Biochemist: The target is a bacterial UspA domain-containing protein: MDLNILFILSGQSNFNKDMLESLMPFIKSTKSSLFFTYIVEVPLKYPIDSEDKDLSQDYSIAEKILKDFQRDINLNKIPSNQTSSAFYRARDLSSGIIGVAKEKQSNLIIIPELIIGLRSTESPYFSLRKIISKLGASIMIWQGED

The starting minibinder is: MKKKKLYISNNKELNLEEIEKLLGRPLTELEKFILKIAEEAPGVTVFPPPPEGDKEYYEFIKEEIEKL

Computed backbone of the complex, before any changes:
């Protein structure tokens, strides 16, 4: 089975590392392509493509999250021809995930439980409902231990 | 205390036939594959895509999300 996986990263690099390591046997046992991303929410007062200094720290954090995860990918010997990444700008988490999943034609989307309640002013159900209803992909919630 | 790892369904007695009954449709081969792998992976919950407009599936999803 060929999986086209979208990994949604949290703002906590150690949590992302734990998620990857927990799912590593699954990833290595399948012929899969991996796209990993971090969604940066851009407030409405800025254009979606804004380079305002007020946003520069958010973009730097996103870049660091991607770099940390790429290091984890490399340390776990996942082939580079199976992975790619970018951070994405969106107005909210669910819209960002939907846009990336459609662009990448993902059939499995992995979402860390950590971000479901932290990054939305709506209830977690409403955000996941949008994602599930708009995509023909399976949604996997990784809940972590400890 | 952090949550314990969860498997494919909060109802531990659900098998593939029971999941298909809840969805109101057969699972595709890809969906079966994902669910089998999720059964072996620690700490995951998987939601296959619903048939359009299935209110019972959306209520099931709401309940499962609130348990997270």
């Amino acid at each position: 089975m060929d999986l086209n996986i979208l990994f949604i990263l949290s703002g906590q690099s150690n949590f992302n590392k734990d998620m990857l390591e927990s799912l590593m046997p699954f990833i290595k046992s399948t012929k899969s392509s991996l796209f990993f991303t971090y969604i940066v929410e851009v407030p409405l007062k800025y254009p979606i493509d804004s380079e305002d200094k007020d946003l520069s720290q958010d973009y730097s954090i996103a870049e660091k999250i991607l770099k940390d995860f790429q290091r984890d990918i490399n340390l776990n010997k996942i082939p580079s021809n199976q992975t790619s990444s970018a951070f994405y700008r969106a107005r909210d988490l669910s819209s960002g995930i939907i846009g990336v999943a459609k662009e990448k034609q993902s059939n499995l989307i992995i979402i860390p439980e950590l971000i479901i309640g932290l990054r939305s002013t709506e209830s977690p159900y409403f955000s996941l409902r949008k994602i599930i209803s708009k995509l023909g992909a399976s949604i996997m919630i990784w809940q972590g231990e400890d | 205390m952090k949550k314990k790892k969860l498997y494919i369904s909060n109802n531990k007695e659900l098998n593939l036939e029971e999941i298909e009954k809840l969805l109101g449709r057969p699972l595709t081969e890809l969906e079966k594959f994902i669910l089998k792998i999720a059964e072996e992976a620690p700490g995951v919950t998987v939601f296959p895509p619903p048939p359009e407009g299935d209110k019972e599936y959306y209520e099931f999803i709401k309940e499962e999300i609130e348990k997270l």

Structural biologist: All structures and outcomes here come from a prediction model, and real binding may differ.

Biochemist: The first candidate is E29Y+A38W+Y58M+I61V. In the binder's second helix, E29 grazes target M1 and A38 grazes target M140. In its third, Y58 lies against target R129 and S133, and I61 against I132. What happens?

Structural biologist: It scores about level with the start, which stays. Y29 settles on target M1, W38 finds no lasting partner, M58 meets target I132 and S133, and V61 keeps I132. Binder F47 loses target I141, and binder K62 nears the similarly positive target R129, so gains and losses may cancel.

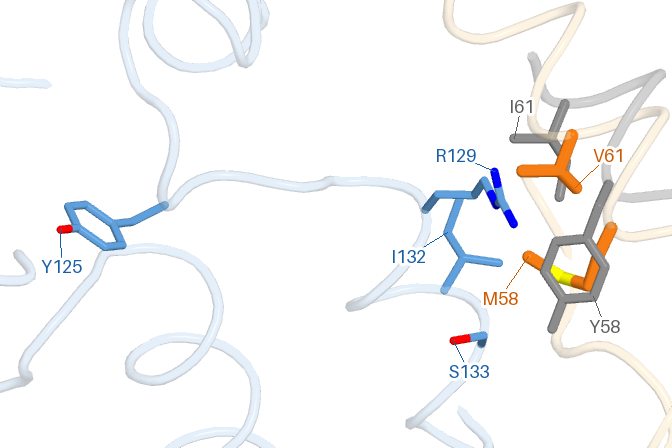
Y58M and I61V by target Y125, R129, I132 and S133, with old side chains gray, new ones orange and target residues blue. Dashes in these pictures mark polar contacts in a single prediction; the text counts only contacts that most of the models share.

Biochemist: What about F33I+P49I+E63K+I65F? Binder F33 touches target M1, L3 and T30, loop residue P49 covers target G136 to S138, and I65 meets target P124, Y125 and L128. E63 has no partner.

Structural biologist: It scores below the start, and the model cannot place it reliably. Reshaping several nonpolar contacts at once may spoil the fit, but no single swap can be blamed.

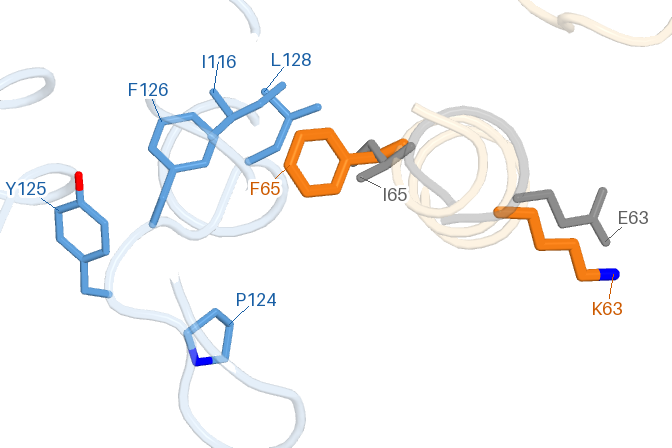
I65F and E63K, with target P124, Y125 and L128.

Biochemist: And V44I+P49H+L68V? V44, on the binder's strand, rests on target M140 and W142. P49 covers target G136 to S138, and terminal L68 skims target E113, I116, I141 and Q143.

Structural biologist: This comes out behind in the prediction, again with uncertain docking. Both this candidate and the previous one remove P49, whose ring may stiffen the loop after the strand.

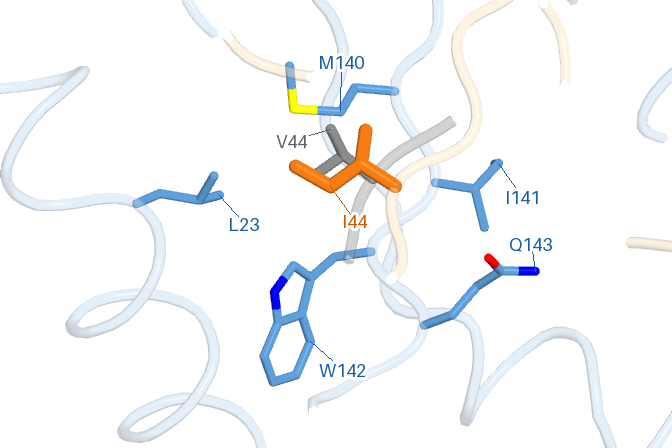
V44I near target M140 and W142.

Biochemist: Next is I37K+E52K. I37, in the binder's second helix, leans on target F26, while E52 sits in a loop, free of the target.

Structural biologist: It scores above the start and becomes the best design so far. K37 still leans on target F26, and K52 stays free. Lysine's carbon chain can cover an aromatic ring while its charged tip stays in water. The added positive charge might also suit the binder, but the contacts don't explain the gain.

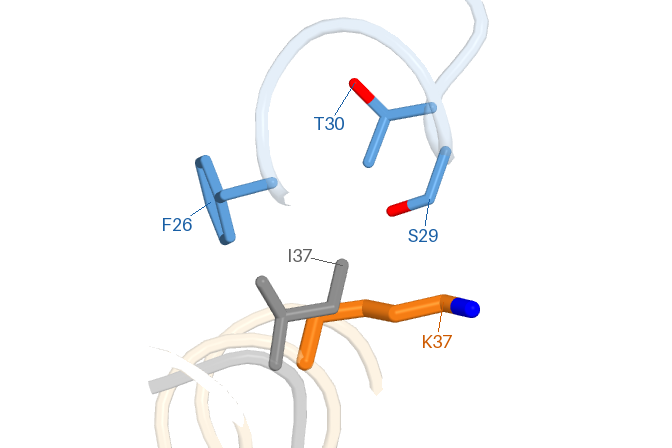
I37K near target F26, S29 and T30.

Biochemist: With those lysines kept, what does L6R+I34L do? Binder L6 has no partner, and I34, in the second helix, sits against target L3 and L108.

Structural biologist: It comes out far behind in the prediction. R6 brushes target Q143 and L34 adds target F26, but binder F33 loses target L3 and binder L68 loses target E113. Leucine's different branching may disturb the neighboring packing, though R6 could contribute.

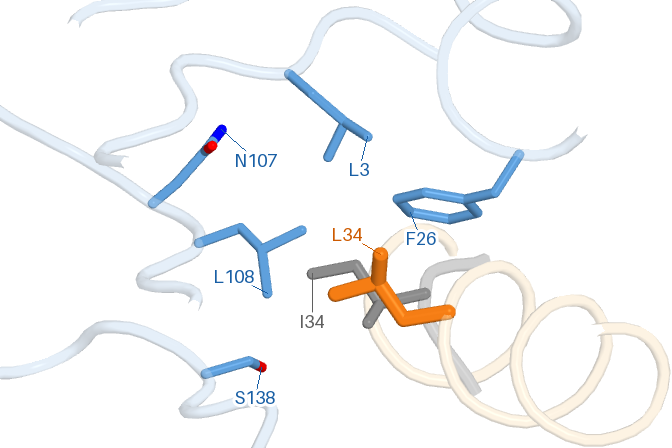
I34L among target L3, F26 and L108.

Biochemist: Suppose the combination is M1L+K2R+I34L. The binder's first two residues hold nothing steadily, and I34 sits against target L3 and L108.

Structural biologist: That scores below the best design so far, although R2 forms a salt bridge with target E113 and touches Q143, and L1 grazes target D146. L34 again adds target F26 while binder F33 loses target L3, and binder L68 loses target I141. The repetition suggests leucine fits position 34 less well.

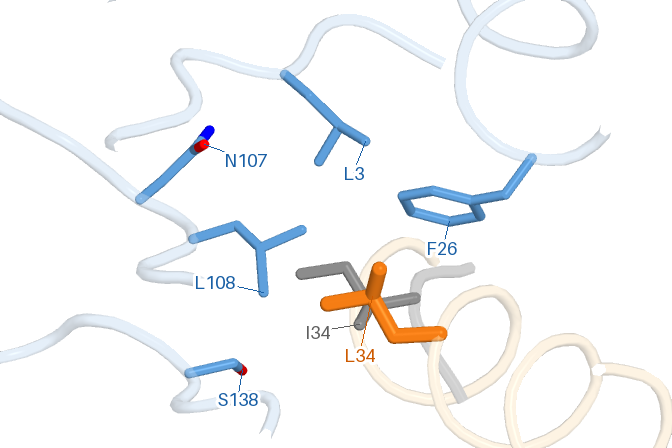
I34L beside target L3, L108 and S138.

Biochemist: How about L30T+V44T+F47V+L68F? Binder L30 contacts target L3 and N107. On the strand, V44 contacts target M140 and W142, and F47 target L128 and I141. L68 now rests on target E113, I141 and Q143.

Structural biologist: The prediction puts it behind. T30 keeps only faint contacts, T44 loses target W142, and V47 retains its backbone hydrogen bond to target I139 but loses the side-chain packing. F68 keeps leucine's partners. The smaller or more polar side chains probably cover too little nonpolar surface.

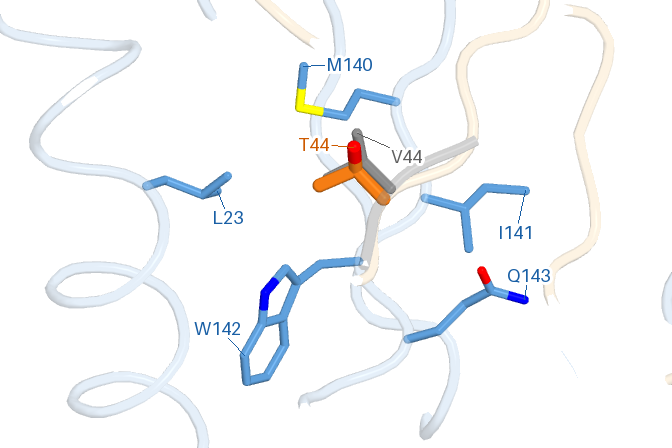
V44T near target M140 and W142.

Biochemist: What of L6Y+P49V? Binder L6 is free of the target, and P49 lies over target G136, A137 and S138.

Structural biologist: It scores below the best design so far. Y6 touches nothing steadily and V49 loses target S138, though binder E59 gains a salt bridge to target R129. Proline's rigidity may again be missed.

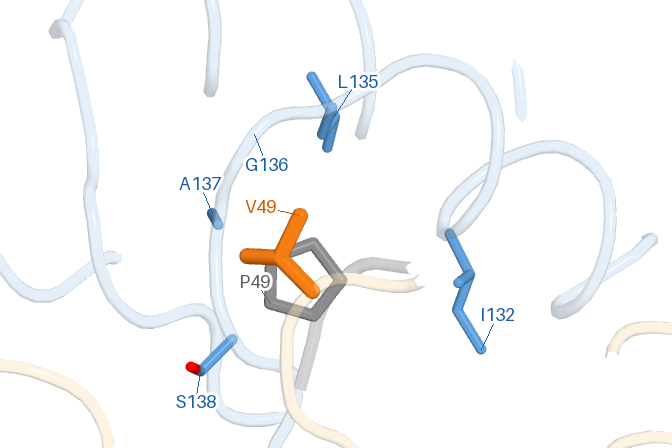
P49V beside target G136, A137 and S138.

Biochemist: Now consider I34K+K37R+A38E+K62R. Binder I34 touches target L3 and L108, K37 target F26, and K62, in the third helix, target Y125. A38 skims target F26 and M140.

Structural biologist: It falls far behind in the prediction, with no trustworthy placement. Charges at 34 and 38 would face a greasy patch, where shedding their water is costly, which seems the likeliest cause.

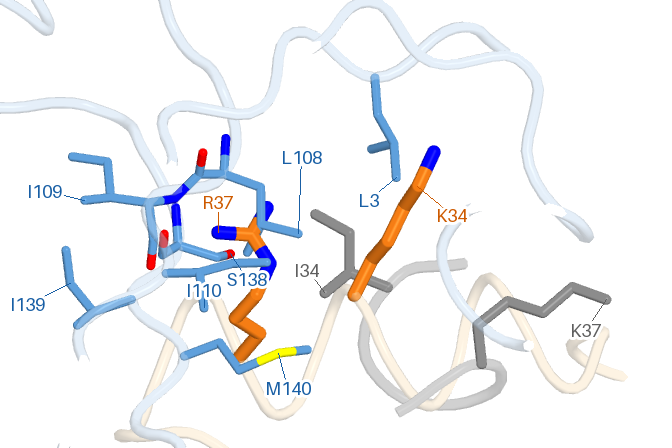
I34K and K37R, laid onto the earlier design's pose, with target L3, L108 and M140.

Biochemist: And L6Q+T45V+V46D+K62E? Binder T45 pairs its backbone with target I141 and hydrogen-bonds to Q143. V46 rests on target M140, K62 on target Y125, and L6 on nothing.

Structural biologist: This scores far below the best design so far, and its docking is unresolved. Valine lacks threonine's hydroxyl, and aspartate is a poor strand former that would put a charge against target M140. Either could undermine the strand pairing.

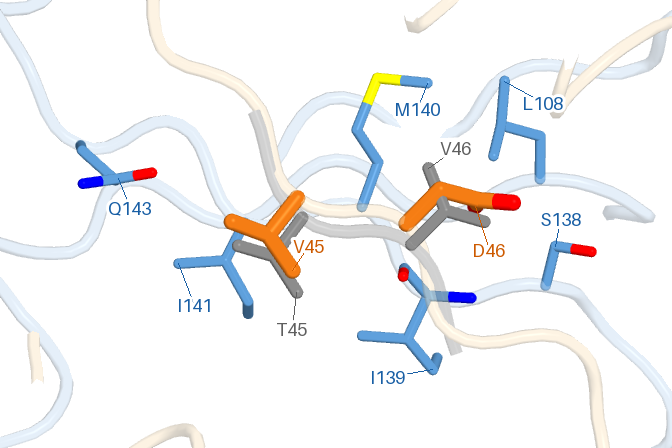
T45V and V46D along target I139, M140, I141 and Q143.

Biochemist: How does K3L+I34V+A38G fare? Binder K3, near the N-terminus, has no partner. I34 meets target L3 and L108, and A38 lightly touches target F26 and M140.

Structural biologist: It comes out behind. Binder L3 gains target I141 and Q143, and binder K2 forms a salt bridge with target D146, but binder L68 loses its contacts, so the termini seem to trade places. V34 no longer reaches target L3, and G38 only grazes target M140 and may loosen the helix.

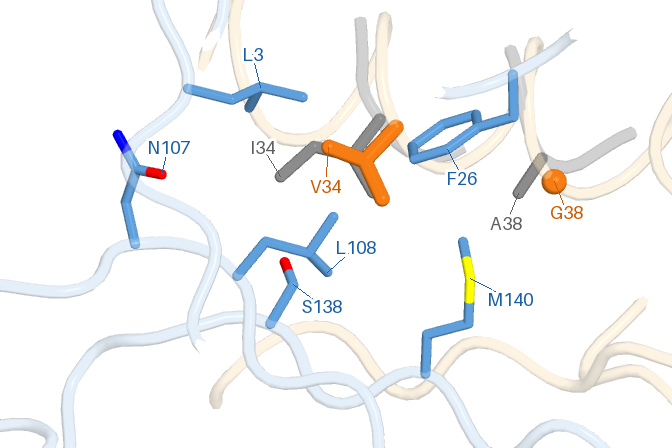
I34V and A38G near target L3, F26, L108 and M140.

Biochemist: Take T45F+P49L+K62D. Binder T45 hydrogen-bonds to target I141 and Q143, P49 covers target G136 to S138, and K62 lies on target Y125.

Structural biologist: It scores below the best design so far. D62 makes a salt bridge with target R129, but F45 loses the hydrogen bonds and merely brushes target I139 and M140, while L49 just grazes target I132. The binder appears to shift, and an ion pair probably cannot replace the strand pairing.

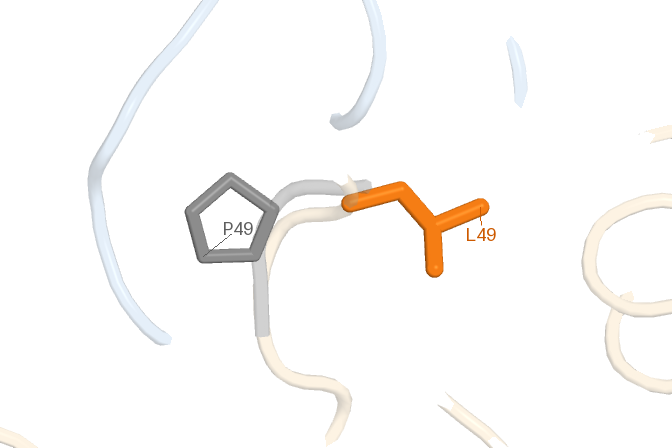
P49L, with the old binder laid onto the new pose and no target residue near enough to draw.

Biochemist: What about K2E+K37Q+V44I+F47Y? Binder K2 is unengaged, K37 touches target F26, V44 target M140 and W142, and F47 target L128 and I141.

Structural biologist: The prediction puts it far behind and gives no dependable arrangement. Tyrosine could push a hydroxyl into a nonpolar site, and isoleucine could crowd position 44, but neither is tested alone.

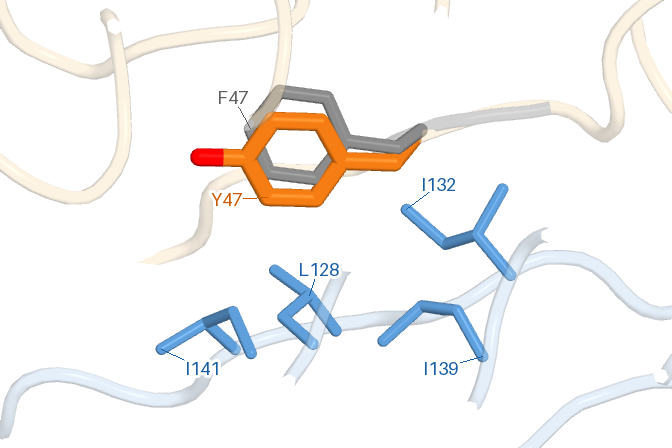
F47Y among target L128, I132, I139 and I141.

Biochemist: And K37L+L68D? Binder K37 leans on target F26, and L68 on target E113, I141 and Q143.

Structural biologist: That scores below the best design so far. L37 keeps target F26, whereas D68 lets go of the target. Aspartate offers little nonpolar surface and may be repelled by target E113, though losing the lysine could matter too.

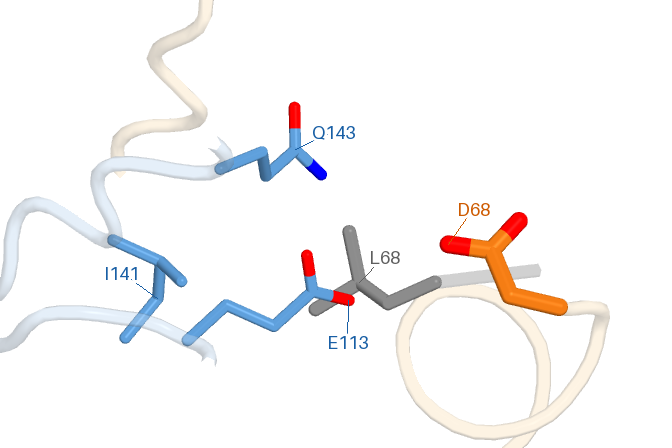
L68D near target E113, I141 and Q143.

Biochemist: Next comes L6S+L30K+A41T+I65L. Binder L6 is free, L30 contacts target L3 and N107, loop residue A41 grazes target L23, and I65 touches target P124 and L128.

Structural biologist: It comes out ahead in the prediction, so all these swaps carry forward. K30 lies along target M1 and L3 and hydrogen-bonds to the backbone of target D2. L65 meets target Y125 and L128, while S6 and T41 make only light contact. Binder V44 gains a backbone hydrogen bond to target Q143, though binder L68 loses target E113. The new hydrogen bonds plausibly help, with lysine providing both packing and a polar tip.

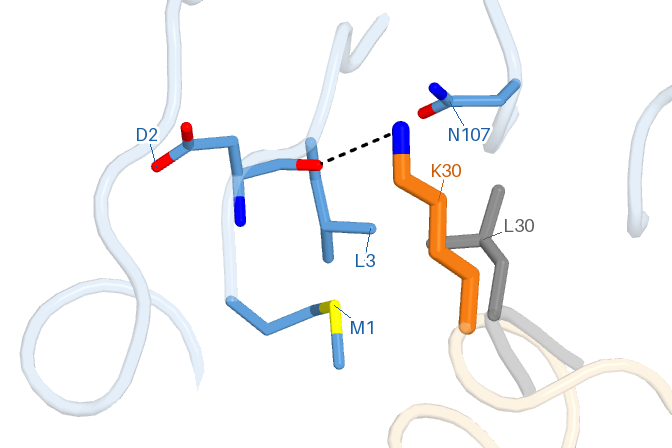
L30K beside target M1, D2, L3 and N107.

Biochemist: From there, what does P51K+D54N+I61V do? Binder P51 and D54 are loop residues without partners, and I61 touches target I132.

Structural biologist: It scores above the best design so far and replaces it. K51 and N54 stay free, V61 touches target Y125 as well as I132, and binder P49 loses target S138. Valine may nestle better, but it also appears in the first candidate, which scores level. The loop's more positive charge could matter instead.

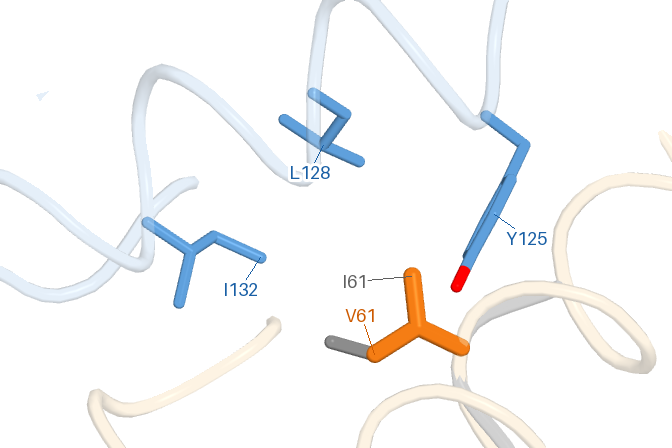
I61V near target Y125, L128 and I132.

Biochemist: And I34A+A38V? Binder I34 sits against target L3 and L108, and A38 skims target F26 and M140.

Structural biologist: It comes out far behind. A34 loses both partners and only brushes target M1 and F26, while V38 adds nothing, although binder P49 regains target S138. Alanine probably leaves a hollow that the valine cannot fill.

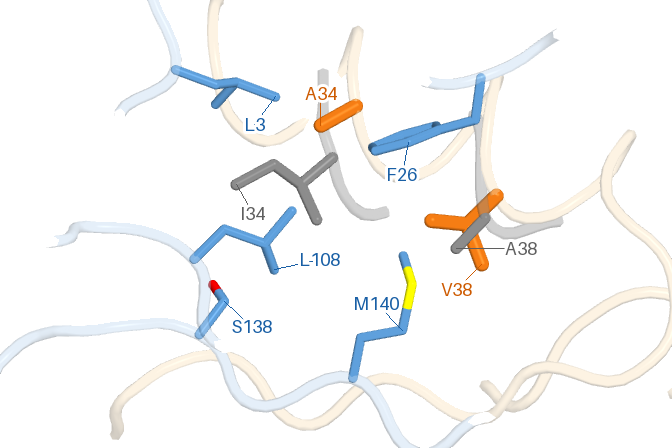
I34A and A38V near target L3, F26, L108 and M140.

Biochemist: Which design is best overall?

Structural biologist: The one carrying L6S+L30K+I37K+A41T+P51K+E52K+D54N+I61V+I65L. It scores far above the start, with a confidently predicted interface: MKKKKSYISNNKELNLEEIEKLLGRPLTEKEKFILKKAEETPGVTVFPPPKKGNKEYYEFVKEELEKL

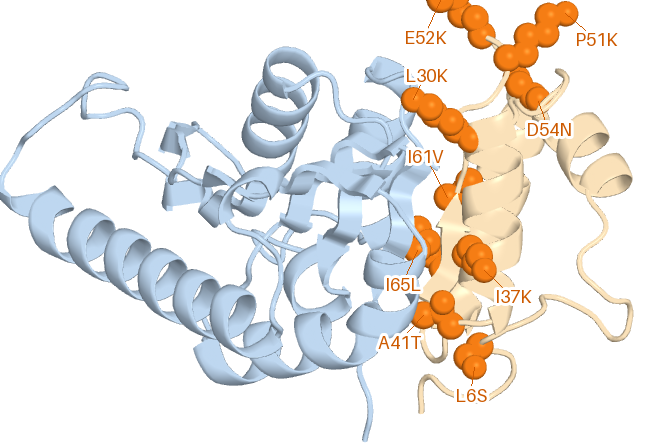
The final complex, with the target pale blue, the binder pale orange and side chains that differ from the start as orange spheres.

Biochemist: What does this target want from a binder?

Structural biologist: The predictions favor a strand at binder positions 44 to 47, hydrogen-bonded to target I139, I141 and Q143. It carries valines against target M140 and W142, threonine at 45, and phenylalanine at 47 against target L128 and I141, with proline following at 49.

On one side, they favor isoleucine at 34 against target L3 and L108, phenylalanine at 33, alanine at 38, and lysines at 30 and 37, by the target's N-terminus and F26. On the other, binder P50, Y58, V61, K62 and L65 cover the target's helical face from Y125 to S133, and L68 rests on target Q143.

They disfavor replacing I34 or P49, placing charges at 38, 46 or 68, and trading nonpolar packing or strand pairing for salt bridges. Since the swaps always come in groups, each of these preferences is an inference.